# Tuning a minibinder against a DUF1905 domain-containing protein

The starting design is a helical minibinder of 94 residues that lays its fifth helix across the strands and loops of a DUF1905 domain-containing protein from Alphaproteobacteria. Every structure and binding outcome here is computed rather than measured.

Target sequence: MEGDMDRFTFEAQVIQWRGPAPYFFAAIPAEVADKISRLRKVFSYGWGVIPVTVSIQSVPFCTSLFPKDGGYLLPLKDAVRKKLAIPEDGVLQIVLTLGRSE

Starting binder: SKENLAEYKKVLALAKKLEAILEGKADMSDEEYRKAPKGDVEETIESIKKQAETEMVKKQVERLKLVKADKFLLYVSVFMMIMDLEEAIKELEQ

Folding the sequences together gives this model.
């Protein structure tokens, strides 16, 4: 399996994107973001958005990485945050695979 | 449930139209976007609002309206709305 090329395990800080409506993201660490950026032509579309499958606390879900300020942000939907009791400023252990699962 | 499916499909088509409008603005800086006329964005959000009958879609419309002047948040919101609608449609069709 080519897991090391498109599968990543890391810790990410939860951040709140303050504005007219709050969004919560996991900030992808720079080292991981650099590796993902080198693969973006294979997996990205649009504004450089990259579809991903993510596992947090062994719960999988599909979403996308959004490029911002030279890195990537992983959105944390309200439903996911509630289900997993994710704190608004905590640290998450994330397993992320590039691409959407079936 | 037939009414929900029909609503979701109509709204999905409009959300994809909004995504395409934003793709055409991808090269704008945040400052350029803030200053630019947004009639195309606003008209499309209003079209979605006219189709909104479920609480899920109504909530998404309110979020779109709140963030329409912020290019990044609007794009995130539209993209997540499309994913939510696609998932909901898939569940209703199985």
């Amino acid at each position: 399996m080519e897991g090391d090329m498109d599968r990543f395990t890391f810790e990410a800080q939860v951040i709140q994107w303050r504005g007219p409506a709050p969004y919560f993201f996991a900030a992808i660490p720079a080292e991981v973001a650099d590796k993902i950026s080198r693969l973006r032509k294979v997996f990205s579309y649009g504004w450089g958005v990259i579809p991903v499958t993510v596992s947090i606390q062994s719960v999988p879900f599909c979403t996308s990485l959004f490029p911002k300020d030279g890195g990537y942000l992983l959105p944390l939907k309200d439903a996911v945050r509630k289900k997993l009791a994710i704190p608004e400023d905590g640290v998450l252990q994330i397993v992320l695979t590039l691409g959407r699962s079936e | 449930s037939k009414e929900n499916l029909a609503e979701y499909k109509k709204v999905l088509a409009l959300a994809k139209k909004l995504e395409a409008i934003l793709e055409g603005k991808a090269d704008m800086s945040d400052e350029e976007y803030r200053k630019a006329p947004k009639g195309d964005v606003e008209e499309t959000i209003e079209s979605i609002k006219k189709q909104a009958e479920t609480e899920m879609v109504k909530k998404q419309v309110e979020r779109l309206k709140l963030v329409k002047a912020d290019k990044f948040l609007l794009y995130v919101s539209v993209f997540m709305m499309i994913m939510d609608l696609e998932e909901a449609i898939k569940e209703l069709e199985q």

Along helix 5, binder F72, L73, Y75, V76, F79 and M80 cover a largely aromatic surface around target F66, while binder D84 forms a salt bridge with target K77. Helix 1 and the following loop meet target W47, and helix 4 rests against target A21 and Y23. Each variant is compared with its parent, meaning the best design up to that point.

## Helix 5 and the surface around target Y23 and K77

For L to F at position 73 with D to E at position 84, the model expects binding to fall. Binder F73 keeps the leucine's contacts with target W17 and Y23 and adds F25, but binder V76 loses target Y23. E84 has the same charge as aspartate, yet the longer side chain drops the salt bridge to target K77. Either substitution could be responsible.

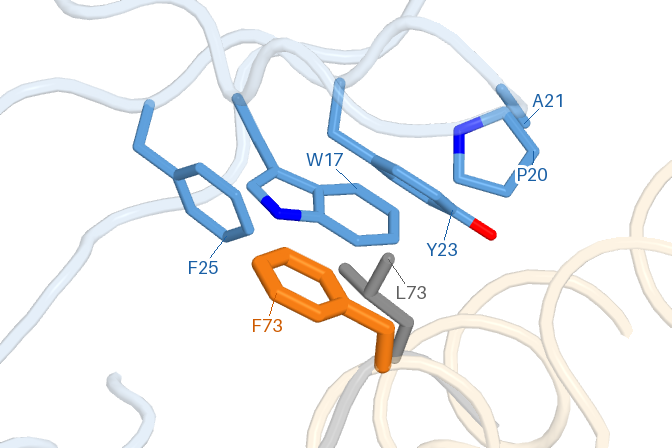
L to F at position 73, with the old side chain gray, the new one orange, and target residues including W17, Y23 and F25 blue. Only one of the repeated predictions is pictured each time, with dashes for its possible hydrogen bonds; some don't hold up in repeat predictions, and the text doesn't count them.

If V to W at position 76 and M to I at position 80 are introduced, predicted binding weakens sharply. In the parent, V76 sits against target Y23, F25 and F66, and M80 against target F66, P75 and K77. The variant cannot be placed reliably on the target. Tryptophan may be too large for the valine's space, though its effect is not separated from the isoleucine's.

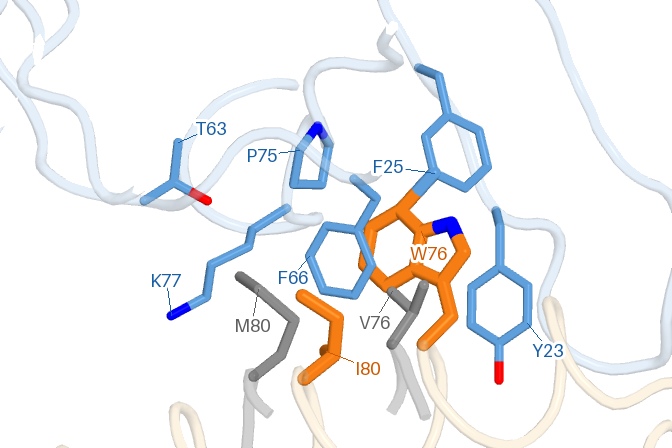
V to W at position 76 and M to I at position 80, with target Y23, F25, F66 and P75.

Once M to W at position 80 and E to D at position 87 are introduced, the modelled interaction stays about as strong. Binder W80 keeps target P75 and K77 and trades F66 for Y23, which binder V67 now also touches. Binder E87 only grazes target K77, so shortening it probably costs little. With no clear gain, the parent stays.

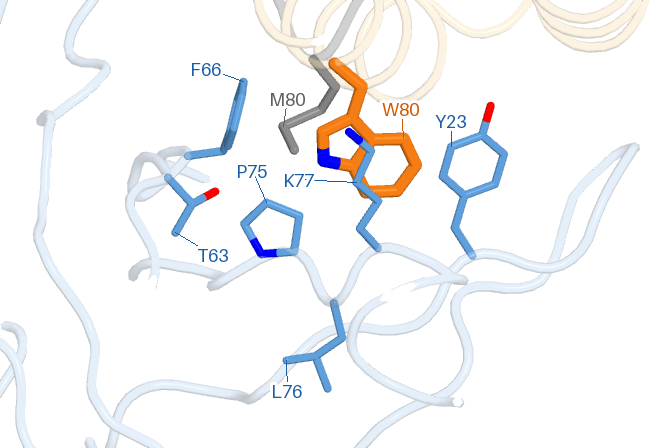
M to W at position 80, with target Y23, F66, P75 and K77.

D to S at position 84 leaves predicted affinity below the parent's. The small, neutral serine gives up the salt bridge to target K77 and finds no other steady partner. Since this substitution comes alone, it suggests that the charge pair matters.

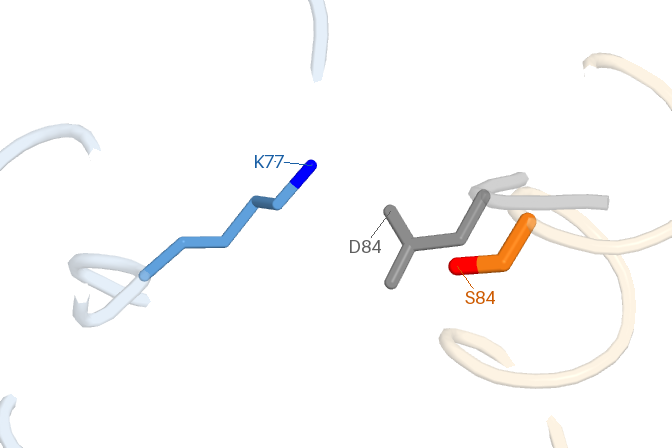
D to S at position 84, beside target K77.

For R to K at position 63, binding is expected to hold. The arginine on helix 4 lies against target Y23, whereas lysine only brushes it, and binder L73 picks up target F25. The positive charge is kept and the packing changes may offset each other. The substitution is not carried forward.

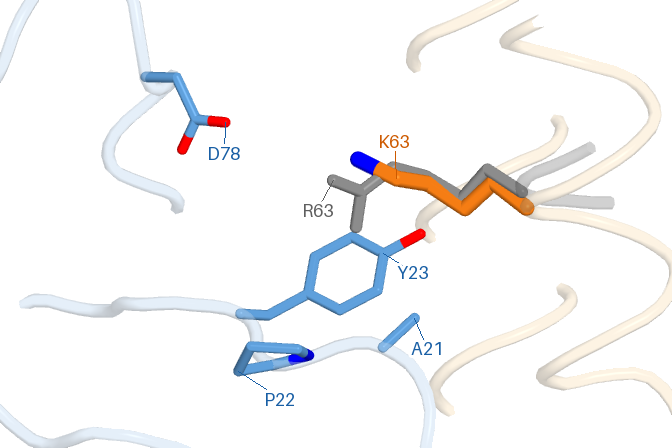
R to K at position 63, with target A21, P22, Y23 and D78.

If D to Q at position 84 goes into the binder, binding is predicted to weaken. Glutamine can form hydrogen bonds, but it is uncharged and makes no lasting contact with target K77. Binder L73 gains target F25, while binder V76 loses target Y23 and F25 and binder F79 loses target S64. Together with the glutamate and serine, this suggests that the bridge depends on both aspartate's charge and its length.

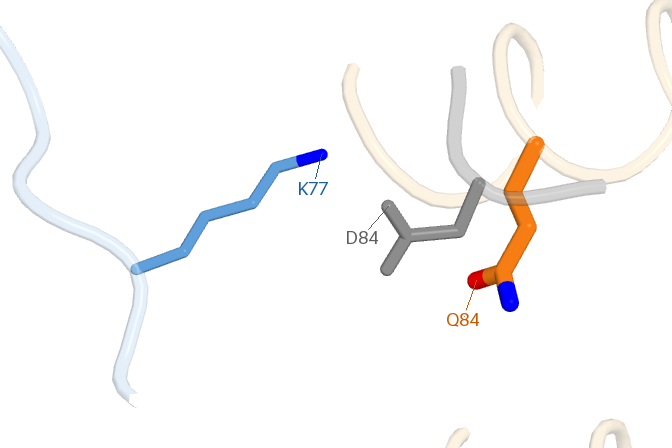
D to Q at position 84, beside target K77.

## The site around binder F72 and the target's W47 loop

Once E to Y at position 19 and F to Q at position 72 are introduced, the computed interaction weakens greatly. Binder E19 has no steady partner on the target, but F72 nestles among target W17, F25, F66, K68 and L73. No dependable bound arrangement emerges for the variant. A polar amide in that mostly hydrophobic site is the likelier cause, although position 19 cannot be excluded.

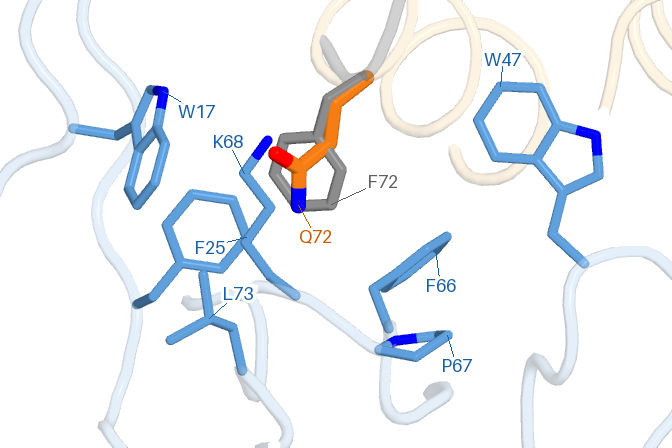
F to Q at position 72, overlaid on the parent's pose, with target W17, F25, F66, K68 and L73.

F to L at position 72 lowers predicted affinity relative to the parent. Leucine still touches target W17 and K68 but no longer reaches target F25, F66 or L73. Hydrophobicity alone seems insufficient here, where a broad, flat ring can span the site.

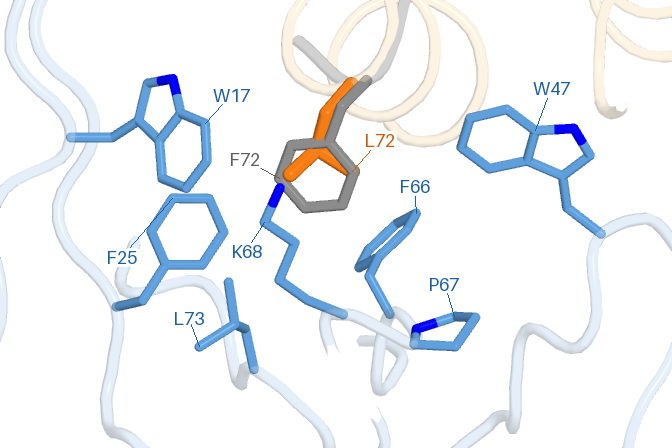
F to L at position 72, with target W17, F25, F66, K68 and L73.

For A to K at position 26 with D to S at position 84, the model expects weaker binding. Binder K26 leans on target W47 as alanine does, and hydrogen bonding to W47 shifts from the backbone of binder L22 to binder E23. Serine again forfeits the salt bridge, while binder F79 loses target S64 and binder M80 loses target K77. The lysine evidently does not make up for the serine.

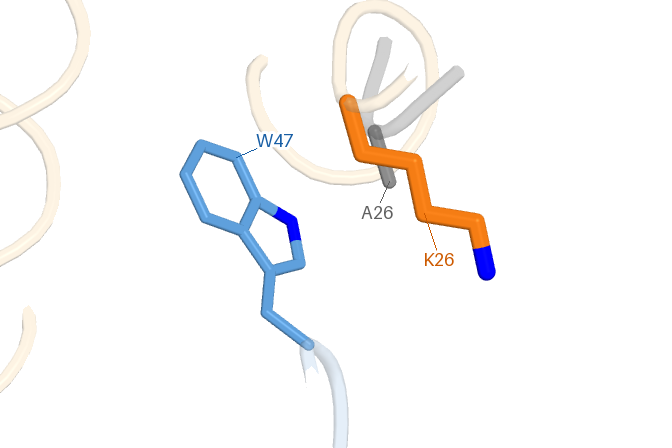
A to K at position 26, beside target W47.

If R to F at position 63 and F to Y at position 72 are introduced, predicted binding drops steeply. The parent's R63 touches target Y23 and its F72 fills the site beside target F66, but the variant's placement is too uncertain to read new contacts. Burying tyrosine's hydroxyl could be costly, as could replacing the arginine.

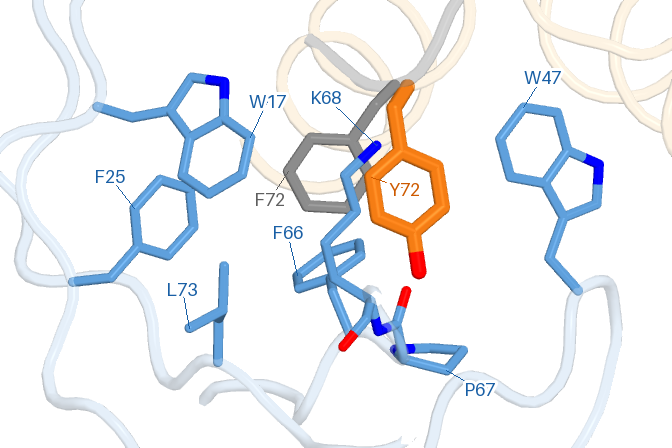
F to Y at position 72, overlaid on the parent's pose, with target W17, F25, F66, K68 and L73.

## Along helix 5, from target W47 to S64 and R100

Once A to Q at position 26 and F to V at position 79 are introduced, the modelled interaction strengthens. Binder Q26 keeps the contact with target W47. Where binder F79 touches target Y45, V49, S64 and F66, valine touches only F66. However, binder L73 gains target F25, and binder Y75 gains a hydrogen bond to the backbone of target W47. A smaller side chain may let the helix settle better, but neither substitution is tested alone. Both are carried forward in the new parent.

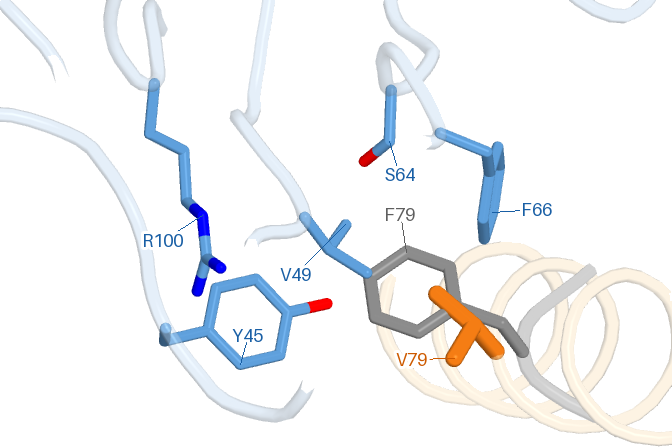
F to V at position 79, with target Y45, V49, S64 and F66.

M to W at position 80 diminishes predicted affinity versus this parent. Tryptophan again exchanges target F66 for Y23, and binder M83 gains target R100. These contacts do not explain why it is tolerated earlier, when both the parent and position 87 differ. A substitution that looks neutral in one setting need not be neutral in another.

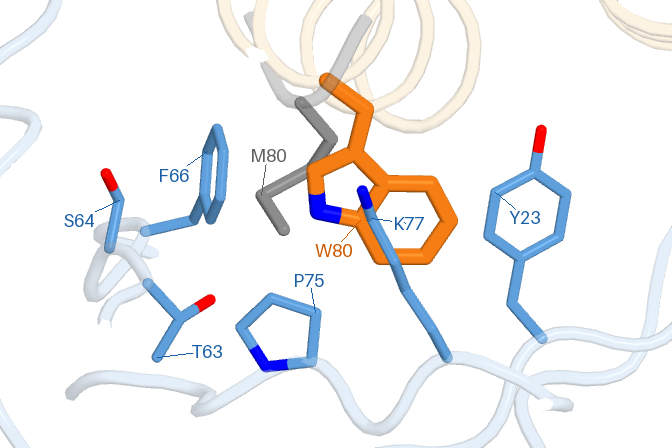
M to W at position 80, with target Y23, F66, P75 and K77.

For K to W at position 71 with V to W at position 79, binding is expected to fall. Binder W71 stays against target W47, and W79 adds target Y45 and V49 plus a hydrogen bond to S64. Elsewhere, binder D30 loses its salt bridge to target K68, binder Y75 its hydrogen bond to target W47, and binder M80 its contact with target F66. The added bulk seems to win local contacts at the expense of the wider fit.

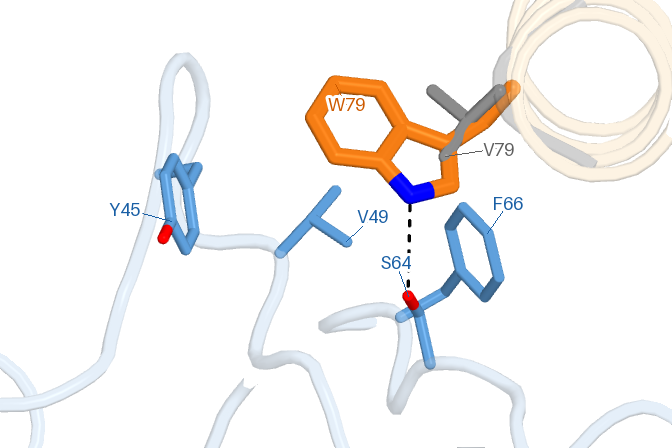
V to W at position 79, with target Y45, V49, S64 and F66.

If V to F at position 76 and M to V at position 80 are introduced, computed binding becomes far weaker. Both original side chains rest on target F66, and the variant has no trustworthy docked position. This echoes the tryptophan at 76 and suggests little room for a ring, though both variants also put a beta-branched residue at 80.

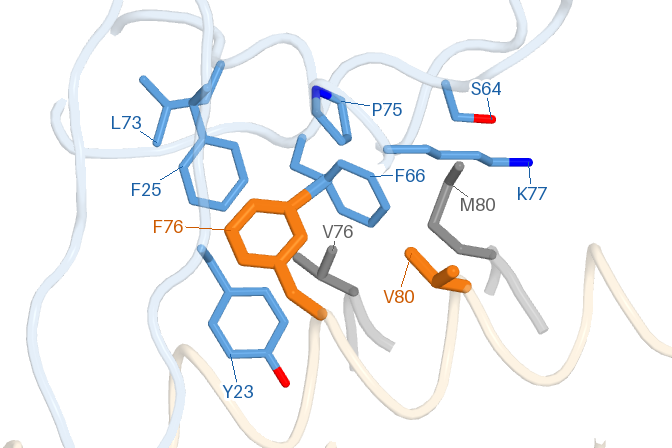
V to F at position 76 and M to V at position 80, with target Y23, F25, F66 and P75.

Once D to N at position 70 and M to W at position 80 are introduced, the predicted interaction weakens. Binder loop residue 70 only skims target W17 in either form, while W80 again leaves target F66 for Y23. Since tryptophan alone is unfavorable in this parent, it is the probable cause.

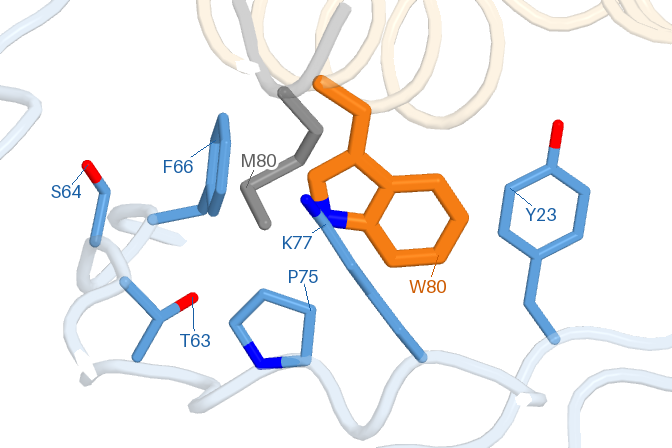
M to W at position 80, with target Y23, F66, P75 and K77.

K to W at position 71, taken alone, leaves predicted affinity below the parent's. The lysine lies against target W47, but here tryptophan holds no steady target contact, although binder M83 gains target R100. Lysine's flexible chain and positive charge may suit the target's indole better than another rigid ring does.

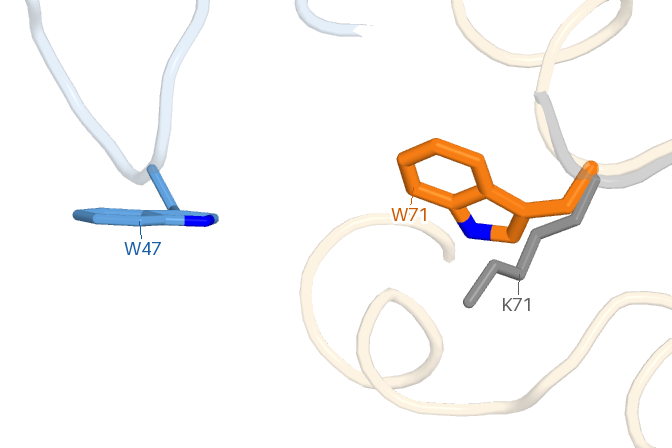
K to W at position 71, beside target W47.

For M to E at position 83, the model expects binding to rise. Methionine touches only target T63. Glutamate keeps that contact, hydrogen bonds to target S64, and forms salt bridges with target K77 and R100. Matching this polar, positively charged patch appears to outweigh binder M80 losing target F66, and the substitution is kept.

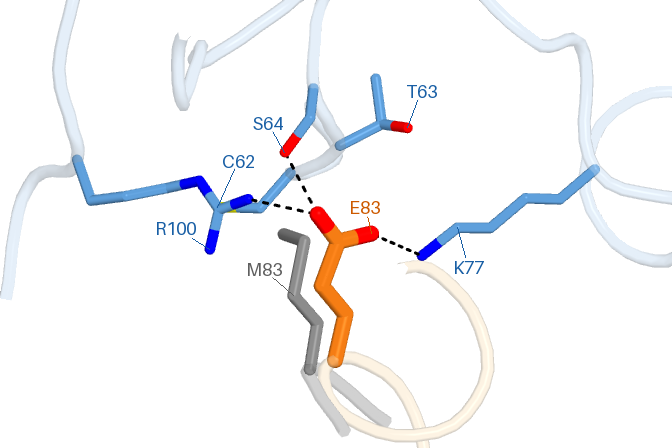
M to E at position 83, with target T63, S64, K77 and R100.

## The interface as a whole

The best design carries A to Q at position 26, F to V at position 79 and M to E at position 83. Its predicted binding is far better than the starting design's, and its interface is modelled with confidence.

Final binder: SKENLAEYKKVLALAKKLEAILEGKQDMSDEEYRKAPKGDVEETIESIKKQAETEMVKKQVERLKLVKADKFLLYVSVVMMIEDLEEAIKELEQ

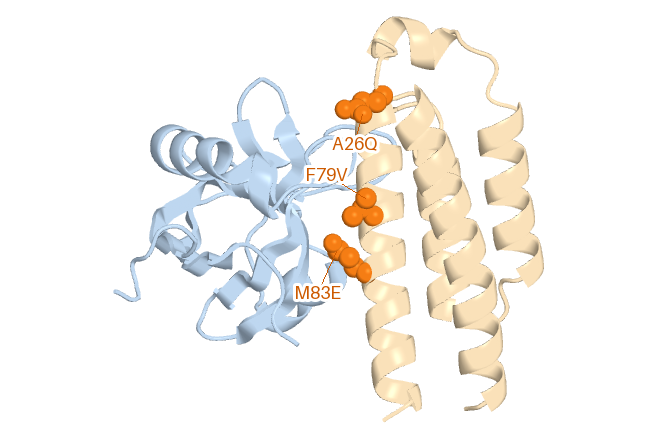
The final complex, with the target pale blue, the binder pale orange, and side chains that differ from the start as orange spheres.

The predictions favor a helix with a closely fitted hydrophobic face: phenylalanine at binder position 72, compact valines at 76 and 79, and flexible methionine at 80. The evidence for both valines comes only from paired substitutions. Binder L73, Y75 and S77 complete that face, while binder K71 and Q26 lie against target W47. Further along the helix, the predictions favor acidic side chains, with aspartate at 84 for target K77 and glutamate at 83 for target K77 and R100.

They disfavor replacing binder F72 or D84, putting aromatic rings at 76, and adding tryptophan at 71, at 79 or, in the later parent, at 80. On this target, matching side-chain size and charge is predicted to do more than adding bulk.